The starting design is a minibinder of 65 residues: a loose, acidic N-terminal loop followed by three helices. Its target is a glycoside hydrolase family protein from an unclassified Pseudomonas, possibly just one domain of it; enzymes of this kind cut the bonds between sugars. Every structure and every change in binding described here was computed by a model, and none was measured in a lab.

The target's sequence: MNRTRLSKQLGVDEGRKRRIYRDTVGKWTVGVGRNIEDRGLRDDEIDLMLSNDIDEALGTARALLPNFDKLDEVRQEVVVNMAFNLGMTRLGGFRKFLAALNAFNYARAADEMESSMWFKQVGDRARRLVYAMREGKFQ

The starting binder's sequence: NDDDDNYDGSPENAKSYMLAVALAAAHKAGKITEDEAKEIIKKAASSDKDKDFMLEVFNTLIKQQ

Predicted complex (target, then binder):
């Protein structure tokens, strides 16, 4: 069997869709004819999606914090976790938090996190991230 | 809008912050003078409070390289 030739033919026959659509029997479908509603994703597909989504969140963090690479590993992970959760527009709106991090004022950054609407909405995740921002270590 | 004390997620706050960051980067690259960057901030700001915040961000970043 010629895998490369078959992959090209399946792309032609099924289409290649970046967004979900309903197939001819009403099932949510994406990619090259993947019935996502019934088949879902494999663990290796989930891991690849997570890797790509972390890369995007890292790009967001670096765009918002020119001194991101000067942060310790723990504070870098806190910021990337928040970027993953919020995206560019929402995290960019945390201007007092970002300004505190530009000055490496971790206590103030943690205070700004705690006073936010995000903190009230996310619950235990936000409490853990505030602790890590304030203390420089995970619980 | 000047009533944004510490609300996060406002698109206007993100826009103001990102402009100040971009101007600091352009200044460090030698593409714009400090005075030119500050004039852009003054013109773009939606209020005196917004202007003061953007100038603070800009000044902090250009001092830290």
């Amino acid at each position: 069997m010629n895998r490369t030739r078959l992959s090209k033919q399946l792309g032609v026959d099924e289409g290649r869709k970046r967004r979900i659509y309903r197939d001819t029997v009403g099932k949510w479908t994406v990619g090259v004819g993947r019935n996502i509603e019934d088949r879902g994703l494999r663990d290796d597909e989930i891991d690849l999606m997570l890797s790509n989504d972390i890369d995007e969140a890292l790009g967001t963090a670096r765009a918002l914090l020119p001194n991101f690479d000067k942060l310790d590993e723990v504070r870098q992970e806190v910021v990337v976790n928040m970027a993953f959760n919020l995206g560019m527009t929402r995290l960019g709106g945390f201007r007092k938090f970002l300004a505190a991090l530009n000055a490496f004022n971790y206590a103030r950054a943690a205070d700004e996190m705690e006073s936010s609407m995000w903190f009230k909405q996310v619950g235990d995740r936000a409490r853990r991230l505030v602790y890590a921002m304030r203390e420089g270590k995970f619980q | 809008n000047d009533d944004d004390d510490n609300y996060d997620g406002s698109p206007e706050n993100a826009k103001s912050y990102m402009l100040a960051v971009a101007l600091a980067a352009a200044h460090k690259a030698g593409k714009i003078t400090e005075d030119e960057a500050k004039e852009i901030i003054k013109k773009a700001a939606s209020s005196d409070k917004d202007k003061d915040f953007m100038l603070e961000v800009f000044n902090t970043l250009i001092k830290q390289q």

How the starting design sits is uncertain. The model gave it no pose that could be trusted, so there were no contacts to reason from at first. Each step changed one to three residues of the working design, and a change was kept only if the prediction improved.

Step 1 was D5E + Y17T. Asp5 lies in the N-terminal loop and Tyr17 in helix 1, and neither had a dependable contact to lose. Predicted binding was weaker, so the working design stayed as it was. The new pose was no clearer. D5E keeps the charge while Y17T gives up a large aromatic ring, so the second mutation is the more drastic, but the pair can't be separated.

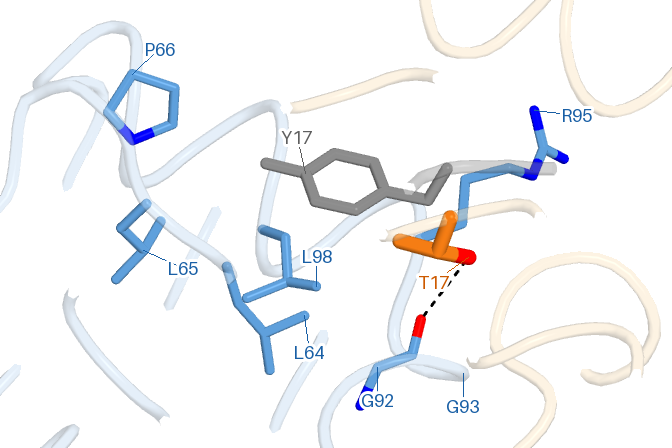
Y17T in close-up, with the old tyrosine in gray, the new threonine in orange, and target residues including Leu64, Pro66, Arg95 and Leu98 in blue. These views use one predicted model apiece and draw its polar contacts as dashes; the text counts only contacts that most of the models share.

Step 2 combined D8N in the loop with D50E and L61K in helix 3. The first removes a negative charge, the second lengthens an acid, and the third replaces a greasy side chain with a positive one. The trio ranked worse and was dropped. Without a reliable pose, the contacts can't say which mutation mattered.

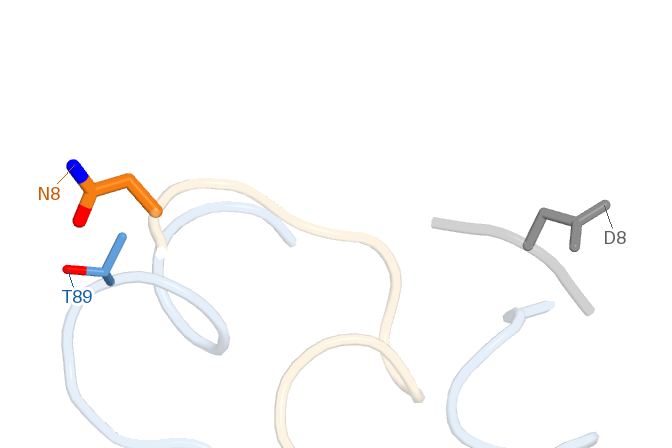
D8N in close-up, with the old binder laid onto the new pose and the target's Thr89 drawn.

Step 3 tried N6Y + V21F, adding an aromatic ring to the loop and another to helix 1. Predicted affinity fell, and the working design was again unchanged. Here too the pose was too uncertain to offer a reason.

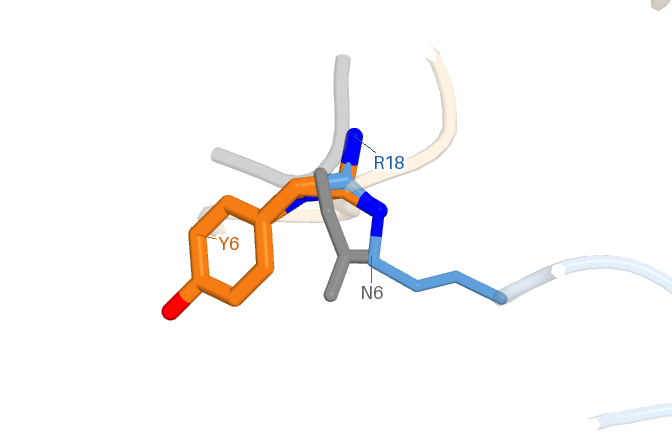
N6Y in close-up, with the old binder laid onto the new pose and the target's Arg18 drawn.

Step 4 was N6D + A14H + Y17L: a new acid in the loop, a bulkier residue at position 14 of helix 1, and an aliphatic side chain in place of Tyr17. The variant underperformed the working design in silico and was set aside. No trustworthy contacts emerged to explain it.

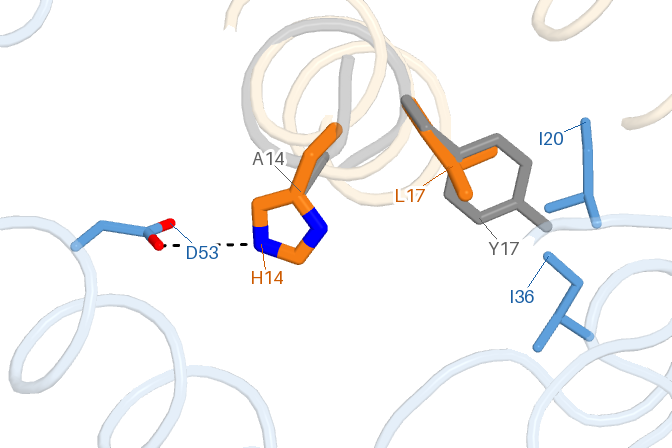
A14H and Y17L in close-up, with the old binder laid onto the new pose and the target's Ile20, Ile36 and Asp53 drawn.

Step 5 paired N13Q, near the start of helix 1, with Q64T, at the end of helix 3. Neither old residue had a contact that could be relied on. Predicted binding was stronger, and both mutations were carried forward. Contacts could now be read. Gln13 lay against the target's Arg95. Thr64 packed on Phe104, hydrogen-bonded to Asn67, and made a further hydrogen bond to Lys70 through its own backbone. A small polar residue seems to suit that mixed corner, though the step doesn't show which mutation helped.

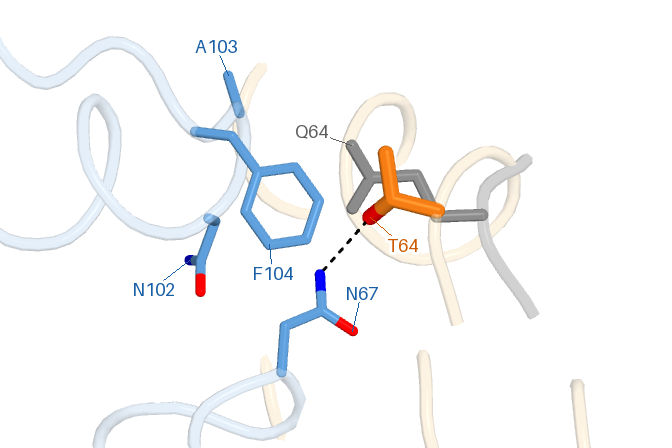
Q64T in close-up, with the target's Asn67, Asn102, Ala103 and Phe104 drawn.

Step 6 was G9A + Y17M + M18Y. In the working design, Gly9 only grazed the target's Arg90, and Met18 rested on Leu64. Tyr17 did far more: it packed against Leu64, Arg95 and Leu98, and hydrogen-bonded to Asn102 and, through its side chain, to the backbone of Leu64. The variant ranked far worse, its pose was no longer dependable, and it was rejected. Methionine can fill greasy space but can't replace tyrosine's hydroxyl, which may be part of the loss.

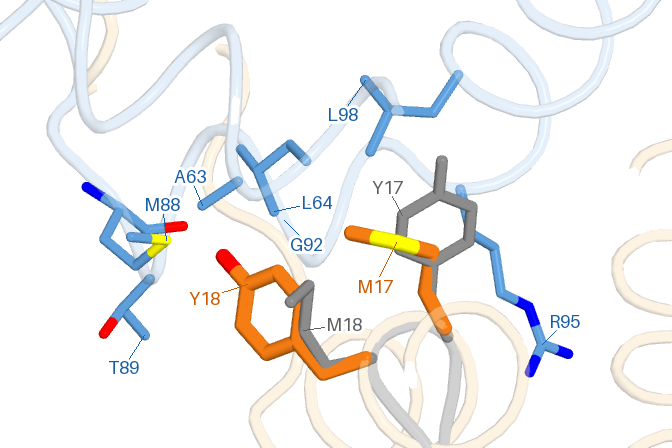
Y17M and M18Y laid onto the earlier design's pose, with target residues including Leu64, Arg95 and Leu98 drawn.

Step 7 was a single mutation, Y7D, in the loop. Tyr7 had done little more than brush the target's Gly93. The variant outperformed the working design in silico and replaced it. Asp7 now sat against Phe94, Arg95 and Lys96, and its side chain hydrogen-bonded to the backbone of Arg95, Lys96 and Phe97. There were costs: Asp5 lost its salt bridge with Arg95, and Asp7 came near the like-charged Glu112. A negative charge beside Arg95 and Lys96 is the likely advantage, and with only one mutation, the credit is Y7D's.

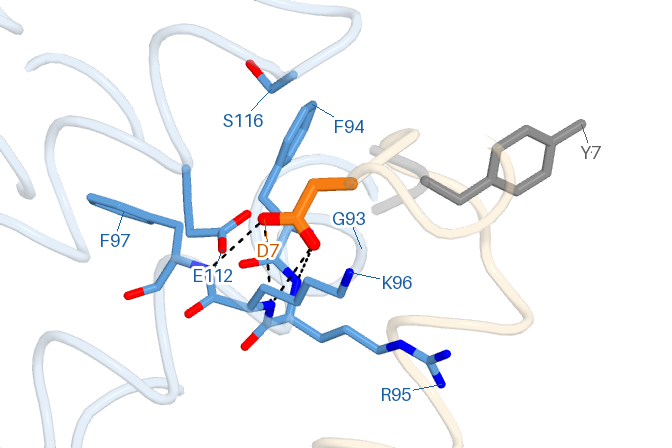
Y7D in close-up, with target residues including Phe94, Arg95, Lys96 and Glu112 drawn.

Step 8 brought N6Y + S10F + L61M. The side chain of Asn6 hydrogen-bonded to the backbone of the target's Ser115, Ser10 just reached Gly93, and Leu61 packed on Pro66 and Asn102. Predicted affinity fell sharply, the pose became unreliable, and the working design stood. Two bulky rings in a closely fitted loop may have been too much, but L61M can't be ruled out as a cause.

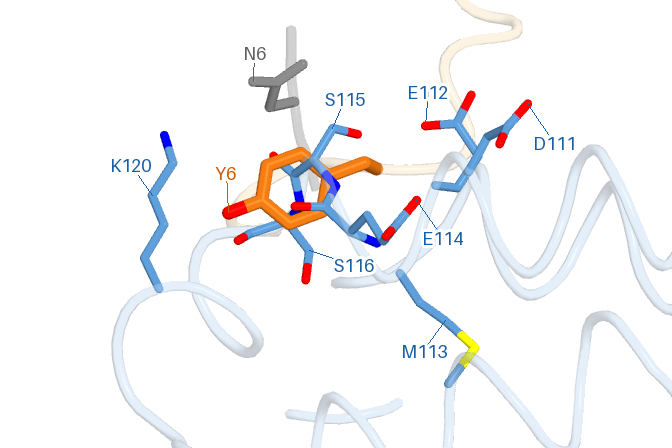
N6Y laid onto the earlier design's pose, with target residues including Glu112, Ser115 and Ser116 drawn.

Step 9 was D7N + S10D. It took the charge off Asp7, with its hydrogen bonds around Arg95 and Lys96, and put one on Ser10, which merely skimmed Gly93. The result ranked worse and wasn't kept. Asn7 was left with a glancing touch on Gly93, Asp10 gained nothing new, and Asn6 lost its bond to Ser115. Asparagine is close to aspartate in size, so the missing negative charge is the likeliest reason.

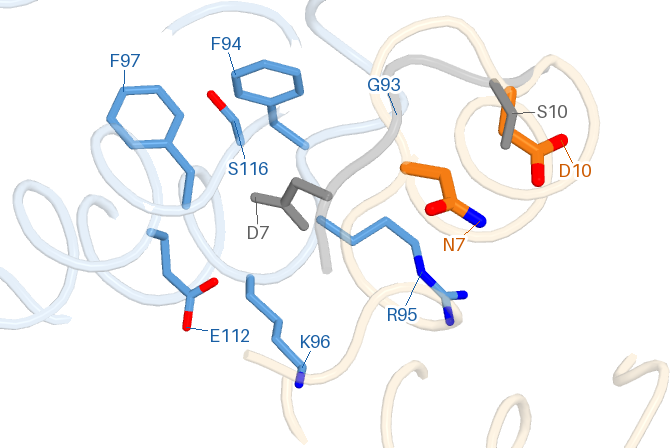
D7N and S10D in close-up, with target residues including Gly93, Phe94, Arg95 and Lys96 drawn.

Step 10 put together A14P, F53I and L61V. Ala14 packed on the target's Gly92, Phe53 covered Arg95, Lys96 and Ala99, and Leu61 held its place on Pro66 and Asn102. Predicted binding was much weaker, and the working design didn't change. The pose was lost as well, so the contacts don't show which of the three did the damage.

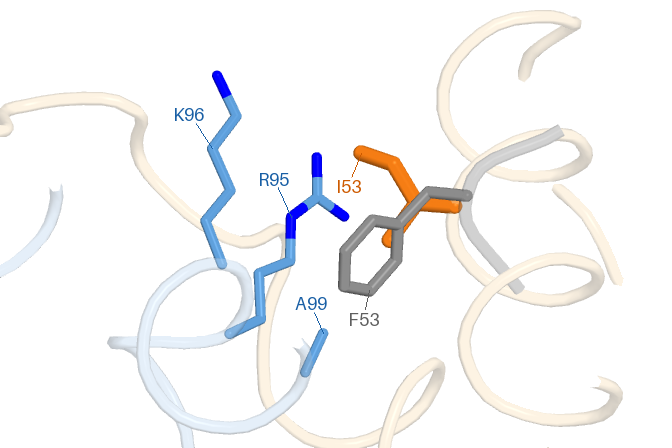
F53I laid onto the earlier design's pose, with the target's Arg95, Lys96 and Ala99 drawn.

Step 11 was S10T + F53L, a slightly larger loop residue and a smaller, non-aromatic one at position 53, where Phe53 still packed on Arg95, Lys96 and Ala99. The pair ranked better and became the working design. Leu53 kept Arg95 and Lys96 but let go of Ala99, while Thr10 lightly touched Thr89 and Gly93. Elsewhere, Asp7 formed a salt bridge with Arg95, though it lost its bond to Phe97. That pairing of opposite charges may account for the gain, but the two mutations weren't tested apart.

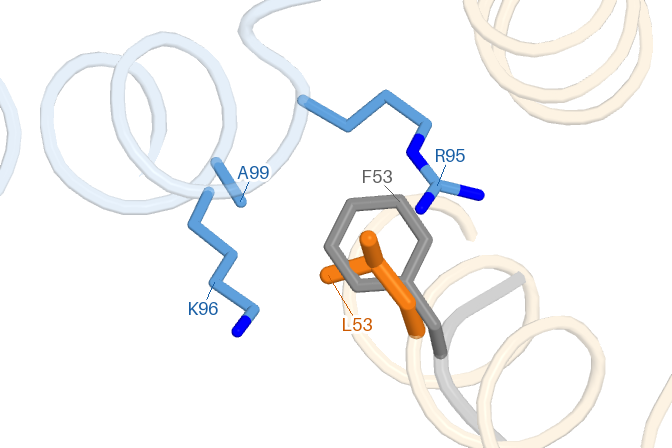
F53L in close-up, with the target's Arg95, Lys96 and Ala99 drawn.

Step 12 was D7Y + Q13N + L53F. At this point Asp7 held Arg95 by a salt bridge and hydrogen-bonded to the backbone of Arg95 and Lys96, Gln13 packed on Gly93 and Arg95, and Leu53 lay on Arg95 and Lys96. The variant ranked far worse and was discarded. Asn13 kept its neighbors and Phe53 regained Ala99, but Tyr7 hardly met Phe94. New salt bridges from Asp5 to Lys96 and Asp8 to Arg90 didn't make up the difference. Losing the acid at position 7 is the most plausible cause.

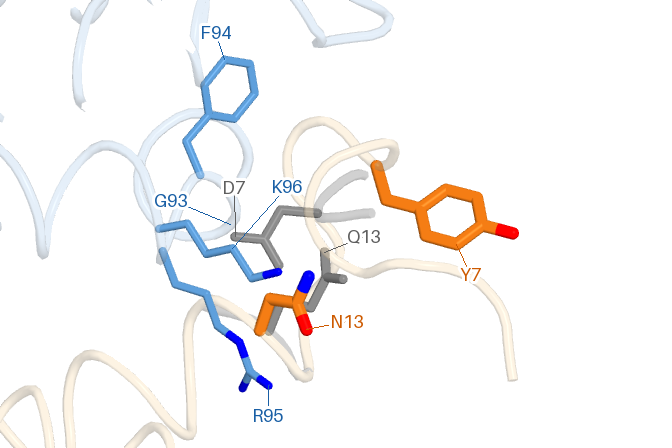
D7Y and Q13N in close-up, with the target's Gly93, Phe94, Arg95 and Lys96 drawn.

Step 13 was D5I + Q13D + T60E. Asp5 made a hydrogen bond to Lys96 through its backbone, Gln13 packed on Gly93 and Arg95, and Thr60 sat on Asn102 and Ala103. Predicted affinity dropped steeply, so none of the three was adopted. Asp13 did gain a salt bridge with Arg95, but Ile5 found no lasting partner, Glu60 only skirted Ala99, and the binder shifted. Asp7 lost its hydrogen bonds to the backbone of Arg95 and Lys96. A second acid close by may have repelled it.

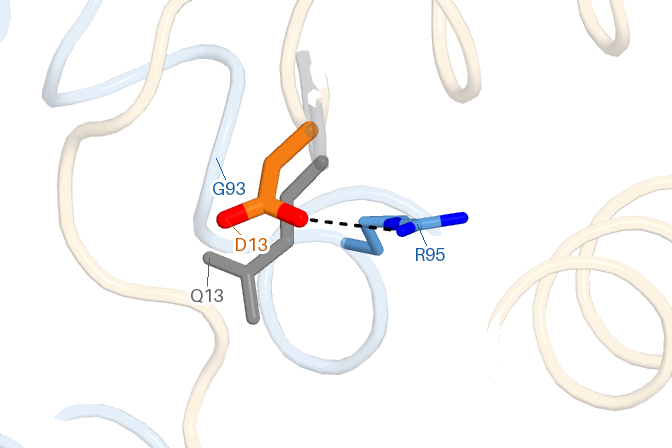
Q13D in close-up, with the target's Gly93 and Arg95 drawn.

Step 14 was A22G + A44S + Q65I. Ala22 in helix 1 and Ala44 in helix 2 had no lasting contact with the target, while Gln65, at the C-terminus, packed on Pro66. This version outperformed the working design in silico and took its place. Ile65 stayed on Pro66, and positions 22 and 44 still made no steady contact. A greasy side chain probably suits proline better than a polar one, but the contacts can't rule out a contribution from the other two.

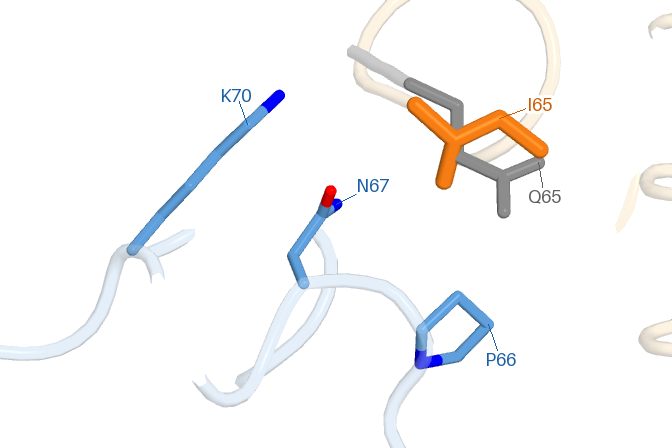
Q65I in close-up, with the target's Pro66, Asn67 and Lys70 drawn.

Step 15 was Y17F + L53M + L61Y. Tyr17 still had its hydrogen bonds to Asn102 and the backbone of Leu64, Leu53 its place on Arg95 and Lys96, and Leu61 its place on Pro66 and Asn102. Predicted binding was far weaker, no dependable pose remained, and the mutations were dropped. Phenylalanine keeps the ring but lacks the hydroxyl, so lost hydrogen bonds may have contributed.

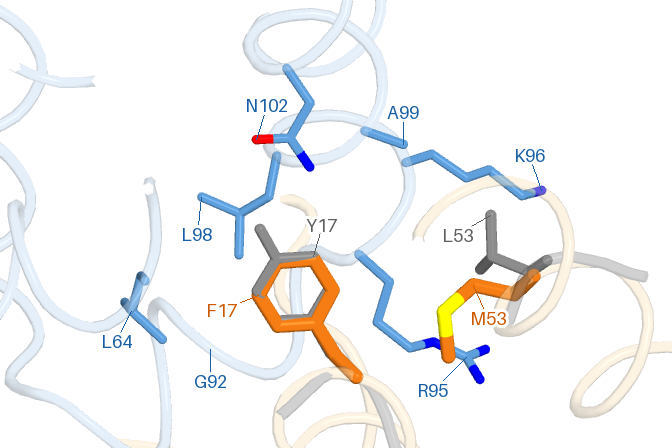
Y17F and L53M laid onto the earlier design's pose, with target residues including Leu64, Arg95, Lys96 and Asn102 drawn.

Step 16 was Q13D + A14V + V57I. Gln13 packed on Gly93 and Arg95, Ala14 on Thr89 and Gly92, and Val57 made only light contact with Ala99 and Asn102. The variant ranked far worse, and the working design was left alone. Val14 kept both neighbors and Ile57 still brushed Ala99. Asp13 formed a salt bridge with Arg95, but Asp7 lost its packing on Gly93 and Phe94 and its bond to the backbone of Arg95. Repulsion between the two acids would again fit.

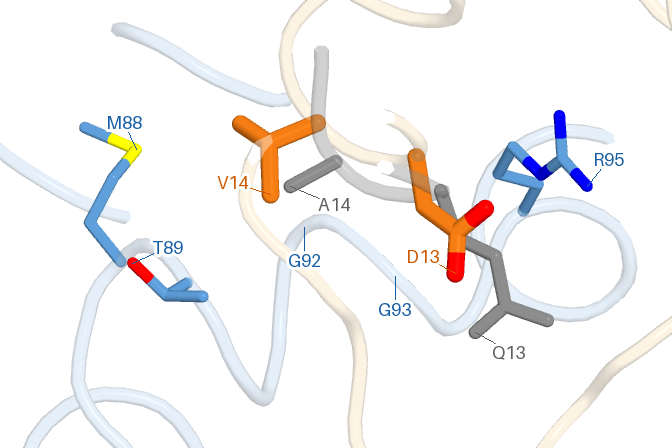
Q13D and A14V in close-up, with target residues including Thr89, Gly92, Gly93 and Arg95 drawn.

The best design overall was therefore the one from step 14, which carries N13Q, Q64T, Y7D, S10T, F53L, A22G, A44S and Q65I. It ranked far better than the start, with a confident predicted interface.

The final binder's sequence: NDDDDNDDGTPEQAKSYMLAVGLAAAHKAGKITEDEAKEIIKKSASSDKDKDLMLEVFNTLIKTI

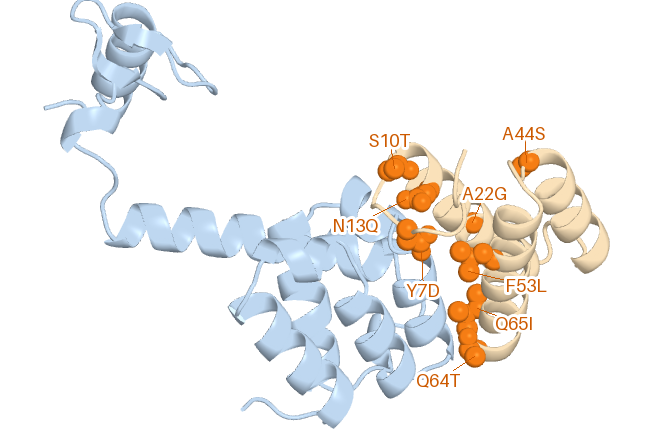
The whole final complex, with the target in pale blue, the binder in pale orange, and the side chains that differ from the start as orange spheres.

What does this target want from a binder? The predictions favor an acid in the loop facing Arg95 and Lys96. Asp7 has the best support: it gained as a single mutation, and both Asn and Tyr there came with losses. Asp5 and Asp50 add salt bridges to Lys96 and Arg95. More acid isn't always better, though. Asp13 gained a salt bridge twice, each time in a losing combination, so a neutral Gln looks safer there.

In helix 1, position 17 calls for a tyrosine, with a ring to pack on Leu64, Arg95 and Leu98 and a hydroxyl for hydrogen bonds. Thr, Leu, Met and Phe all lost, though always alongside other mutations. Ala14 is best left small beside Thr89 and Gly92, since His, Pro and Val all appeared in losing sets.

In helix 3, Leu61 suits Pro66 and Asn102, and no replacement tried there was in a winning set. Leu53 over Arg95 and Lys96 looks favorable, with less certainty. At the C-terminal end, a small polar Thr64 fits near Asn67 and Phe104, and a greasy Ile65 fits on Pro66. The things to avoid are bulky rings at loop position 6, loss of the charge at position 7, and a long acid at position 60, though the evidence on 6 and 60 comes only from combined mutations.